# Reshaping a nanobody against a Methylobacterium SH3b domain-containing protein

The target was an SH3b domain-containing protein from Methylobacterium, or possibly one domain of it: MRFRLILALALTAVPAFAETGAFRVDGLRRGDGLSIRETPDASAPVLGQAPEGARLSGFGCTNETPSGLTWCRVKAGPILGWARRRYLAPD

The starting binder was a nanobody (VHH): QVQLQESGGGLVQAGGSLRLSCAASGRTDSIYDMGWFRQAPGKEREFVAAISWSGGSTYDADSVKGRFAISRDNAKNTVYLQMNSLKPEDTAVYYCAAEGPDSDYGGALGYSYWGQGTQVTVSS

Modelled complex:
């Protein structure tokens, strides 16, 4: 069985944070981008950014992160990574 | 701007309990997740527990799991840390922290707002 499924199962193993579906980037300061990171951690490499109002696909969220902040697994175009839940609004 | 004020710290014997409070004021409508951190002398600040704003979901560090419980009262804009079965190793300054609109204000760990801290001392 593929370990990619294990990562998806880890997201589904935190059902209180199984927020999936369409999101829109909301609440950034003017000129800021939402960092999409390799892991759910403020020190993780940035894979890309999404501007205010951008649409993202969400695949689940967790607060079992190094800081205790809630991060969500998201996709913005070709970029798949982690973004802070704080800046995501249901689309 | 948000202000955080901790209370409830003090001296307690090992095995005892304390309940910390963190009252938020100001622009509390822009607060998302909140958490507790602690720092013992000579050690780095460490995560203790966090609570999500919208879902009531909680997460506890392994070192306190089963002994501490984070909760909140949204009507009072207050977060609590119930600390049971206290050990001398729990001795630290406890800080309340809140996620806000801009990580630049928080600097460390992605939290924007921090309280001044409350001392908890557990005697053996």
């Amino acid at each position: 069985m593929r370990f990619r499924l294990i990562l998806a199962l880890a997201l589904t193993a935190v059902p209180a944070f199984a927020e999936t579906g369409a999101f829109r980037v909301d609440g950034l300061r003017r000129g800021d981008g939402l960092s999409i990171r390799e892991t759910p951690d403020a020190s993780a490499p940035v894979l890309g950014q999404a501007p205010e109002g951008a649409r993202l696909s969400g695949f689940g969220c967790t607060n079992e992160t190094p800081s205790g902040l809630t991060w969500c697994r998201v996709k913005a175009g070709p970029i798949l990574g982690w973004a802070r839940r704080r800046y995501l609004a249901p689309d | 701007q948000v202000q955080l004020q901790e209370s409830g710290g003090g001296l307690v014997q090992a095995g005892g309990s304390l309940r910390l409070s963190c009252a938020a004021s100001g622009r509390t409508d822009s607060i998302y997740d909140m958490g507790w951190f602690r720092q013992a002398p000579g050690k780095e600040r460490e995560f203790v527990a966090a609570i999500s704003w919208s879902g009531g979901s909680t997460y506890d560090a392994d070192s306190v799991k089963g002994r501490f419980a984070i909760s909140r009262d949204n009507a009072k804009n207050t977060v609590y840390l119930q600390m049971n079965s206290l050990k001398p190793e729990d001795t630290a300054v406890y800080y309340c922290a809140a996620e806000g609109p801009d990580s630049d204000y928080g600097g460390a760990l992605g939290y924007s707002y921090w309280g001044q801290g409350t001392q908890v001392t557990v005697s053996s």

The starting site comprised two target segments, Asn63 to Thr70 and the arginine-rich Arg84 to Tyr87, together with Arg29. Numbering runs sequentially along each chain, without an antibody scheme.

All structures here were computed rather than measured, so every effect on binding is a prediction too. Each round altered the parent, meaning the best design up to that point.

## Positions facing the target's Asn63 loop and Arg86

Round 1 combined S57P and P101A. Binder Ser57, in CDR2, grazed target Asn63, while the backbone of binder Pro101, in CDR3, hydrogen-bonded to target Tyr87. For predicted binding, the pair was strongly detrimental, and the parent was kept. No reliable binding arrangement emerged. Proline restricts the backbone, so adding one and removing another may have disturbed either loop.

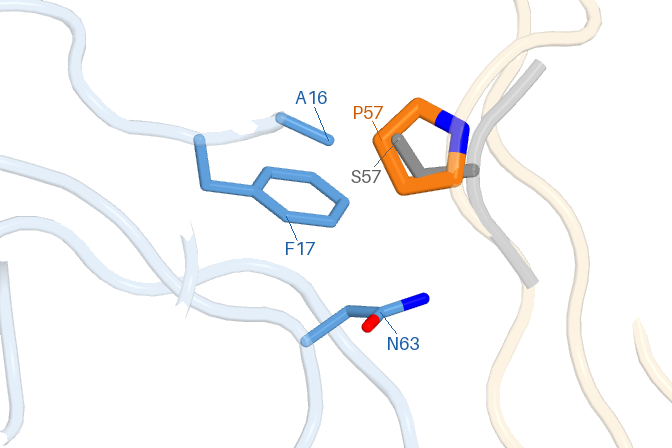
S57P is shown near target Ala16, Phe17 and Asn63, with the old side chain gray, the new one orange and target residues blue. Here and below, any dashes link polar atoms that lie close in one sampled model; a bond that most other predictions lack is treated as absent in the text.

Round 2 tried Y59K and Y111M. Binder Tyr59 rested against target Asn63 and Glu64. Binder Tyr111, in CDR3, lay against target Ser67 and Leu69 and hydrogen-bonded to the Ser67 backbone. Modelled binding deteriorated, and neither change was retained. The variant's placement was uncertain, but flexible chains may have been poor substitutes for flat rings against this loop.

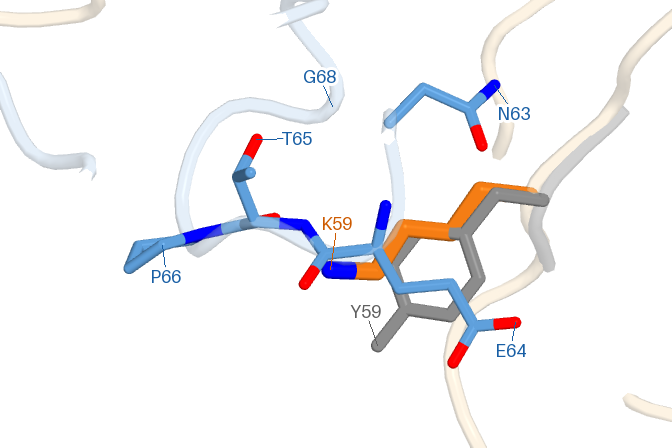
Y59K is shown beside target Asn63, Glu64, Thr65, Pro66 and Gly68.

Round 3 introduced Y32F and G100M. Binder Tyr32, in CDR1, leaned on target Arg86, and binder Gly100, in CDR3, brushed target Arg84, Arg86 and Tyr87. Swapped into the parent, these changes severely impaired predicted binding and were dropped. No dependable complex formed in the model. Phenylalanine removes only a hydroxyl, so crowding by methionine seemed the likelier cause, though the two were not separated.

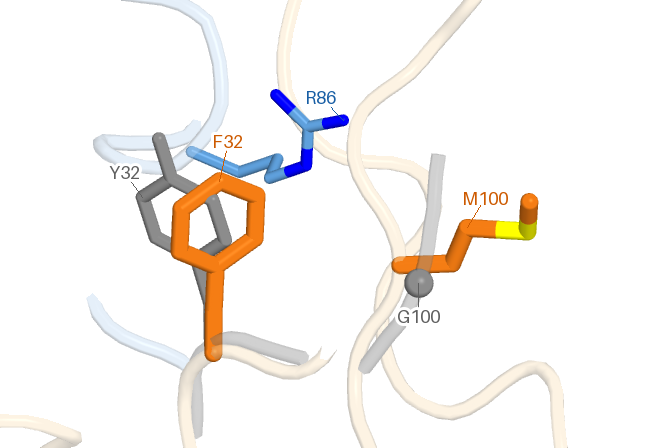
Y32F and G100M are shown with target Arg86.

Round 4 paired P101D with G110I in CDR3. Binder Pro101 had its backbone bond to target Tyr87, and binder Gly110 lightly touched target Leu69 and Arg84. In their presence, computed binding appeared greatly diminished, so the parent stayed. The new contacts could not be established. Aspartate may have loosened the loop, or branched isoleucine may have lacked room.

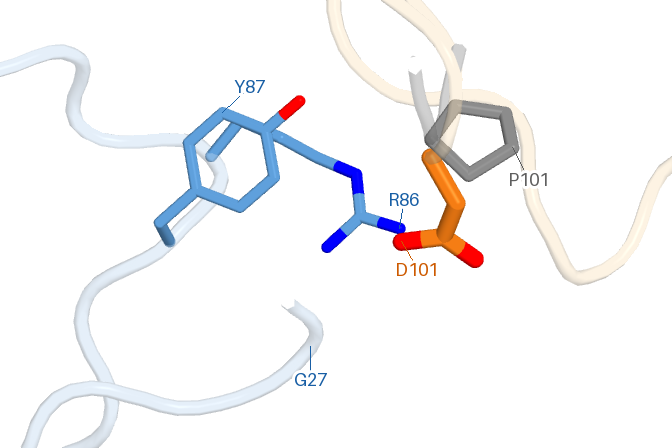
P101D is shown near target Gly27, Arg86 and Tyr87.

Round 5 made A50S and Y111L. Binder Ala50 sat against target Gly68, between the target residues that binder Tyr111 covered, Ser67 and Leu69. The changes hurt predicted binding and were discarded, with no convincing placement found. Leucine cannot supply tyrosine's side-chain hydrogen bond, and serine may have put an unsatisfied hydroxyl into a close contact.

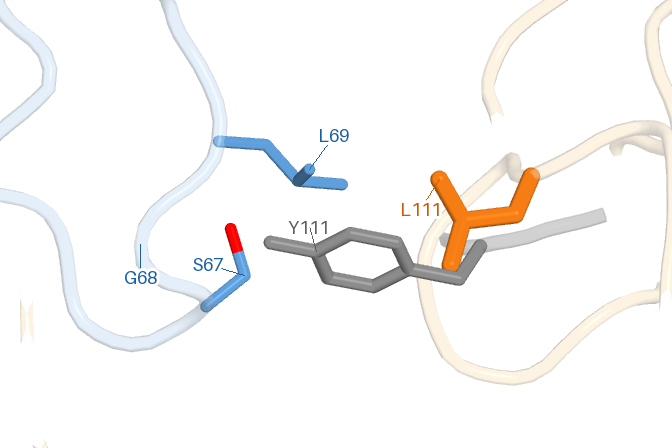
Y111L is shown with target Ser67, Gly68 and Leu69.

Round 6 tested S57D and G110W. Both binder residues made only glancing contacts, Ser57 with target Asn63 and Gly110 with target Leu69 and Arg84. With these installed, the nanobody was expected to be a far inferior binder, and the parent remained. Its position on the target was unresolved. Tryptophan may have been too bulky, or aspartate may have been unwelcome near target Glu64.

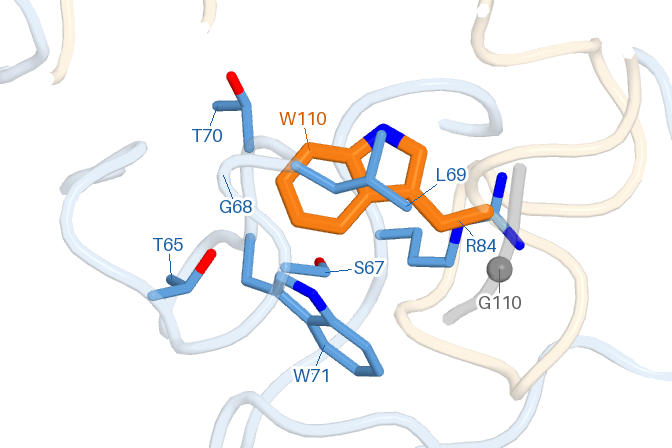
G110W is shown among target residues including Leu69, Trp71 and Arg84.

Round 7 brought Y59N and S103D. Binder Tyr59, in CDR2, lay across target Asn63 and Glu64, while binder Ser103, in CDR3, skimmed target Arg84 and Tyr87. For predicted binding, the pair was highly beneficial, and this variant became the parent.

Binder Asn59 still touched target Asn63 and now hydrogen-bonded to the backbone of target Asn63 and Thr65. A short amide can both donate and accept hydrogen bonds, which suits an exposed loop backbone. Binder Asp103 had no stable partner, although its charge may have complemented the target's arginines. The contacts pointed toward Asn59, but the gain belonged to the pair.

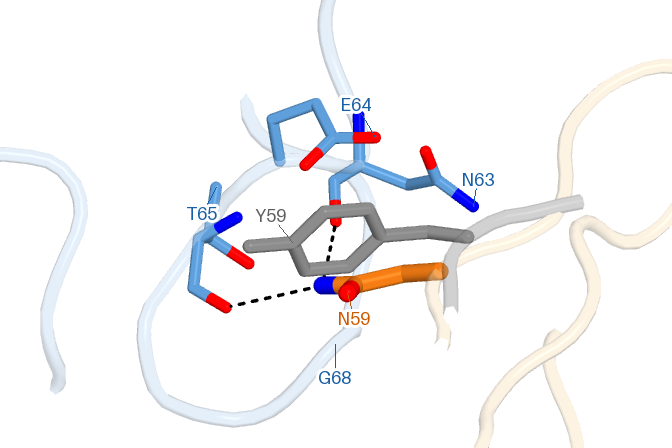
Y59N is shown beside target Asn63, Glu64, Thr65 and Gly68.

Round 8 applied N59L and P101T. Binder Asn59 held the target backbone at Asn63 and Thr65, and binder Pro101 now only grazed target Arg86 and Tyr87. Modelled binding deteriorated sharply against the parent, which was kept. No trustworthy complex resulted. Leucine is close to asparagine in size but has no polar side-chain atoms, so lost hydrogen bonds were one plausible cause and a looser CDR3 another.

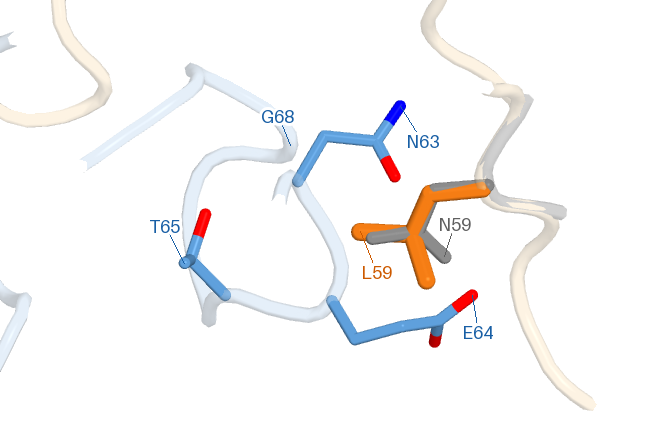
N59L is shown beside target Asn63, Glu64, Thr65 and Gly68.

## The target's Ser67 patch and the binder's CDR2 and CDR3

Round 9 removed hydroxyls through Y105F and Y111F. Binder Tyr105 just reached target Ser35, while binder Tyr111 bonded to the target's Ser67 backbone and rested on its Leu69. Placed in the parent, the changes greatly impaired predicted binding and were rejected. The variant could not be placed with confidence. Losing the bond to target Ser67 offered the simplest explanation.

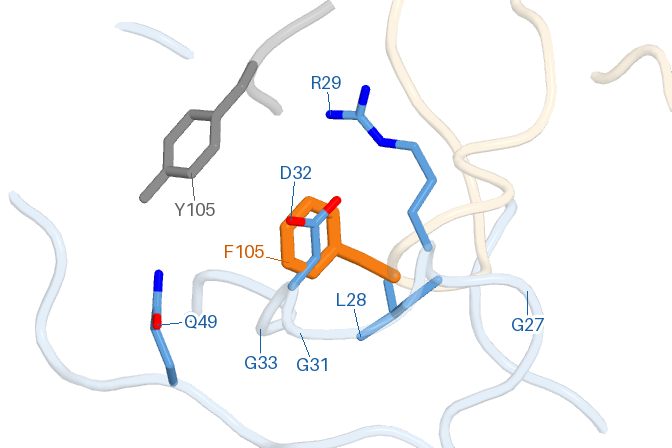
Y105F is shown near target residues including Leu28, Arg29 and Asp32.

Round 10 combined S57A with Y111F. In this parent, the backbone of binder Ser57 hydrogen-bonded to target Asn63, and binder Tyr111 engaged target Ser67 and Leu69. With both changes present, computed binding appeared much weaker, and the parent stood. No clear binding geometry emerged. Alanine can in principle preserve a backbone bond, so suspicion again fell on the missing tyrosine hydroxyl, without excluding a role for serine.

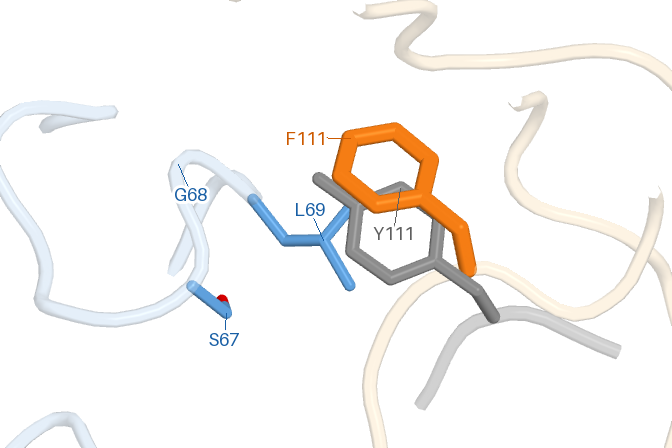
Y111F is shown with target Ser67, Gly68 and Leu69.

Round 11 tried D103H and D104L, at CDR3 aspartates that had no lasting contact with the target. The changes badly hurt predicted binding and were not kept. The variant had no reliable placement, and direct contacts did not explain the loss. Reduced negative charge near an arginine-rich surface, or an altered loop shape, may have mattered.

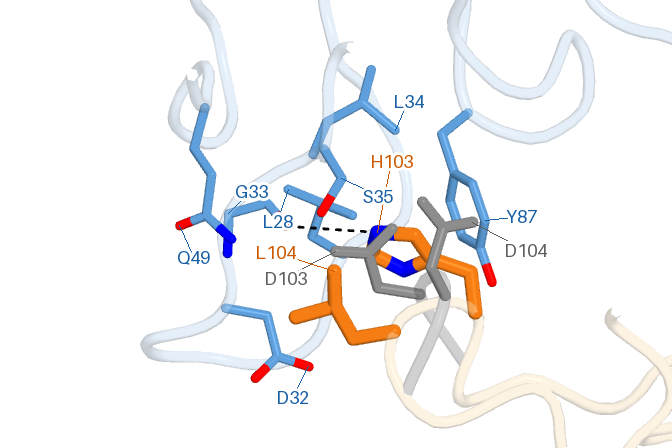
D103H and D104L are shown near target residues including Asp32, Leu34, Ser35 and Tyr87.

Round 12 introduced S54Y and G55S in CDR2, where neither original residue touched the target consistently. With these installed, the nanobody was predicted to be a superior binder, and both were carried forward.

Binder Tyr54 lay against target Thr70 and Arg85 and hydrogen-bonded to the target's Arg86 backbone. Binder Ser55 and Ser57 met target Phe17, and binder Ser52 gained a hydrogen bond to target Thr70. Tyrosine probably spanned a gap that serine could not, offering both a broad ring and a polar tip, though Ser55 may also have helped settle the loop.

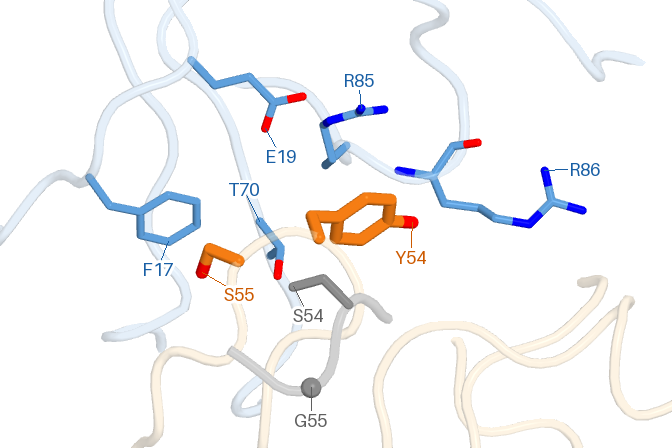
S54Y and G55S are shown with target Phe17, Glu19, Thr70, Arg85 and Arg86.

Round 13 made G110Y and Y111F. Binder Gly110 brushed target Leu69 and Arg84, while binder Tyr111 covered target Ser67 and Leu69 and bonded to the Ser67 backbone. For modelled binding, the pair was severely detrimental, leaving the parent in place. New contacts were uncertain. Added bulk at binder position 110, the lost hydroxyl next door, or both could have been responsible.

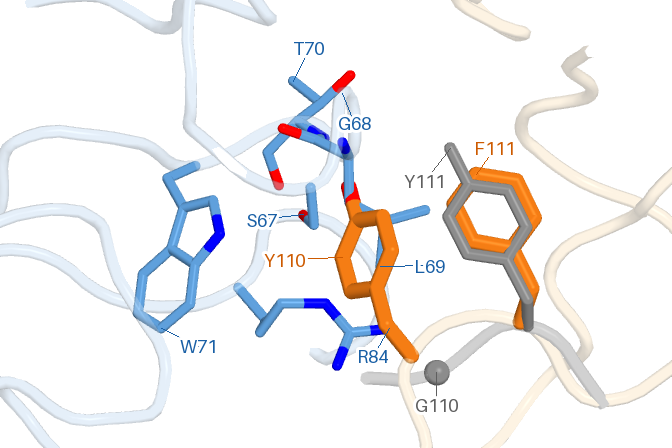
G110Y and Y111F are shown with target Ser67 through Trp71 and Arg84.

## CDR1 and CDR3 around the target's arginines

Round 14 paired Y32D with L109S. Binder Tyr32 rested on target Arg86, and binder Leu109, in CDR3, had a marginal contact with target Leu69. Predicted binding improved, and the variant became the parent.

Binder Asp32 formed a salt bridge with target Arg86, which also gained hydrogen bonds to the backbones of binder Ser30 and Gly100. Binder Ser109 made no persistent contact. The carboxylate may have held the arginine where those backbone groups could reach it, although a contribution from L109S could not be excluded.

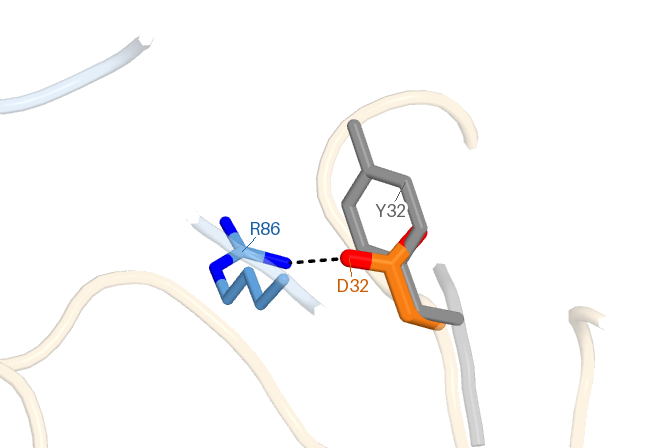
Y32D is shown with target Arg86.

Round 15 tested G100V and G106A. These CDR3 glycines hydrogen-bonded through their backbones, Gly100 to target Arg86 and Gly106 to target Arg37. Swapped into the parent, the changes heavily impaired computed binding and were dropped. No credible arrangement was found. Glycine permits tight approaches and unusual backbone angles, which added side chains may have prevented.

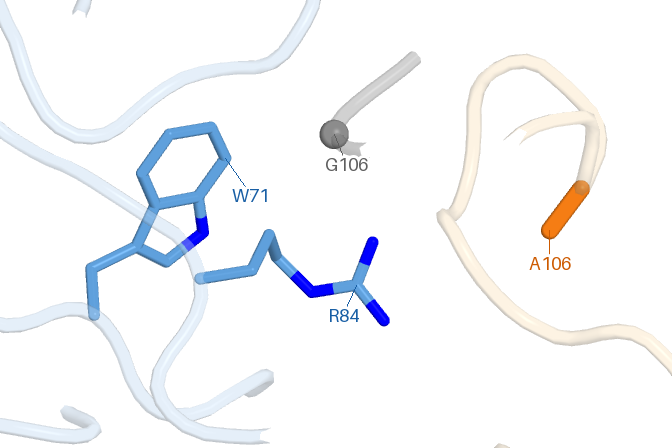
G106A is shown with target Trp71 and Arg84.

Round 16 combined Y105S and A108D. Binder Tyr105 now nestled among target Leu28, Asp32, Leu34 and Tyr87, hydrogen-bonding to the target's Asp32 and Arg29 backbone. Binder Ala108 grazed target Ala42. In the presence of both changes, predicted binding appeared essentially unaffected, and the parent was retained.

Binder Ser105 only skimmed target Ser35, and binder Asp108 stayed at the edge of target Ala42. Binder Asp104, however, gained a hydrogen bond to the target's Ser35 backbone and contact with its Tyr87, while binder Asp103 came near the like-charged target Asp32. Rearrangement of CDR3 may have offset the lost ring, suggesting that a well-connected residue can still be replaceable.

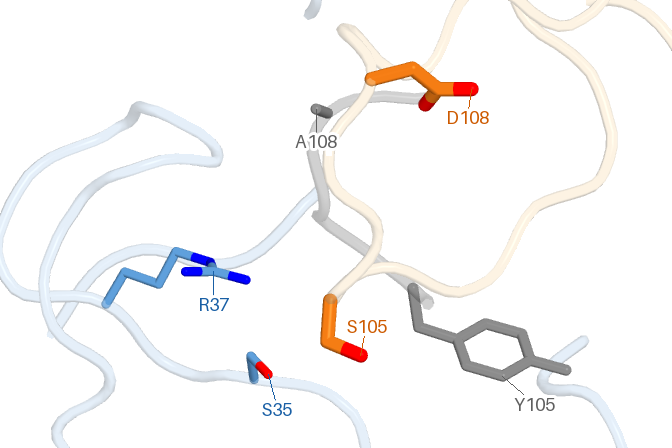
Y105S and A108D are shown with target Ser35 and Arg37.

## The whole interface

The best design came from round 14 and carried Y32D, S54Y, G55S, Y59N, S103D and L109S: QVQLQESGGGLVQAGGSLRLSCAASGRTDSIDDMGWFRQAPGKEREFVAAISWYSGSTNDADSVKGRFAISRDNAKNTVYLQMNSLKPEDTAVYYCAAEGPDDDYGGASGYSYWGQGTQVTVSS

It was predicted to bind far better than the starting nanobody, and its interface was modelled with confidence.

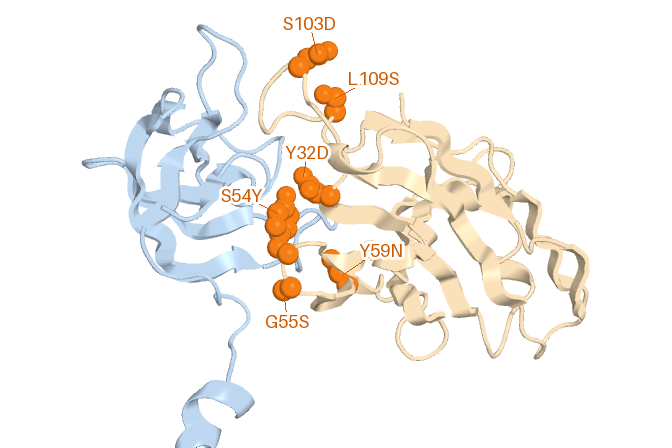
The whole final complex is shown with the target pale blue, the binder pale orange and side chains that differ from the start as orange spheres.

Along the target's Asn63 to Thr70 loop, the predictions favored hydrogen-bond partners for the exposed backbone: an amide at binder position 59, tyrosine at 111 and aspartate at 33. Binder Phe47 and Ala50 supplied close packing, Ser52 and Ser57 added hydrogen bonds, and Tyr54 bridged to the target's Arg85 and Arg86.

Opposite the arginines, the predictions favored acidic side chains. In the final model, binder Asp32 paired with target Arg86, binder Glu99 and Asp102 with target Arg84, and binder Asp103 with target Arg29.

The predictions disfavored variants that replaced the binder's Tyr111, Ser57 or Pro101, enlarged its glycines at 100, 106 or 110, or removed its Asp103 and Asp104 together. Because changes always came in pairs, these cautions rest on combinations. Overall, the models favored a binder with polar groups against the target's loop backbone, carboxylates against its arginines, and small residues where CDR3 passed close to its surface.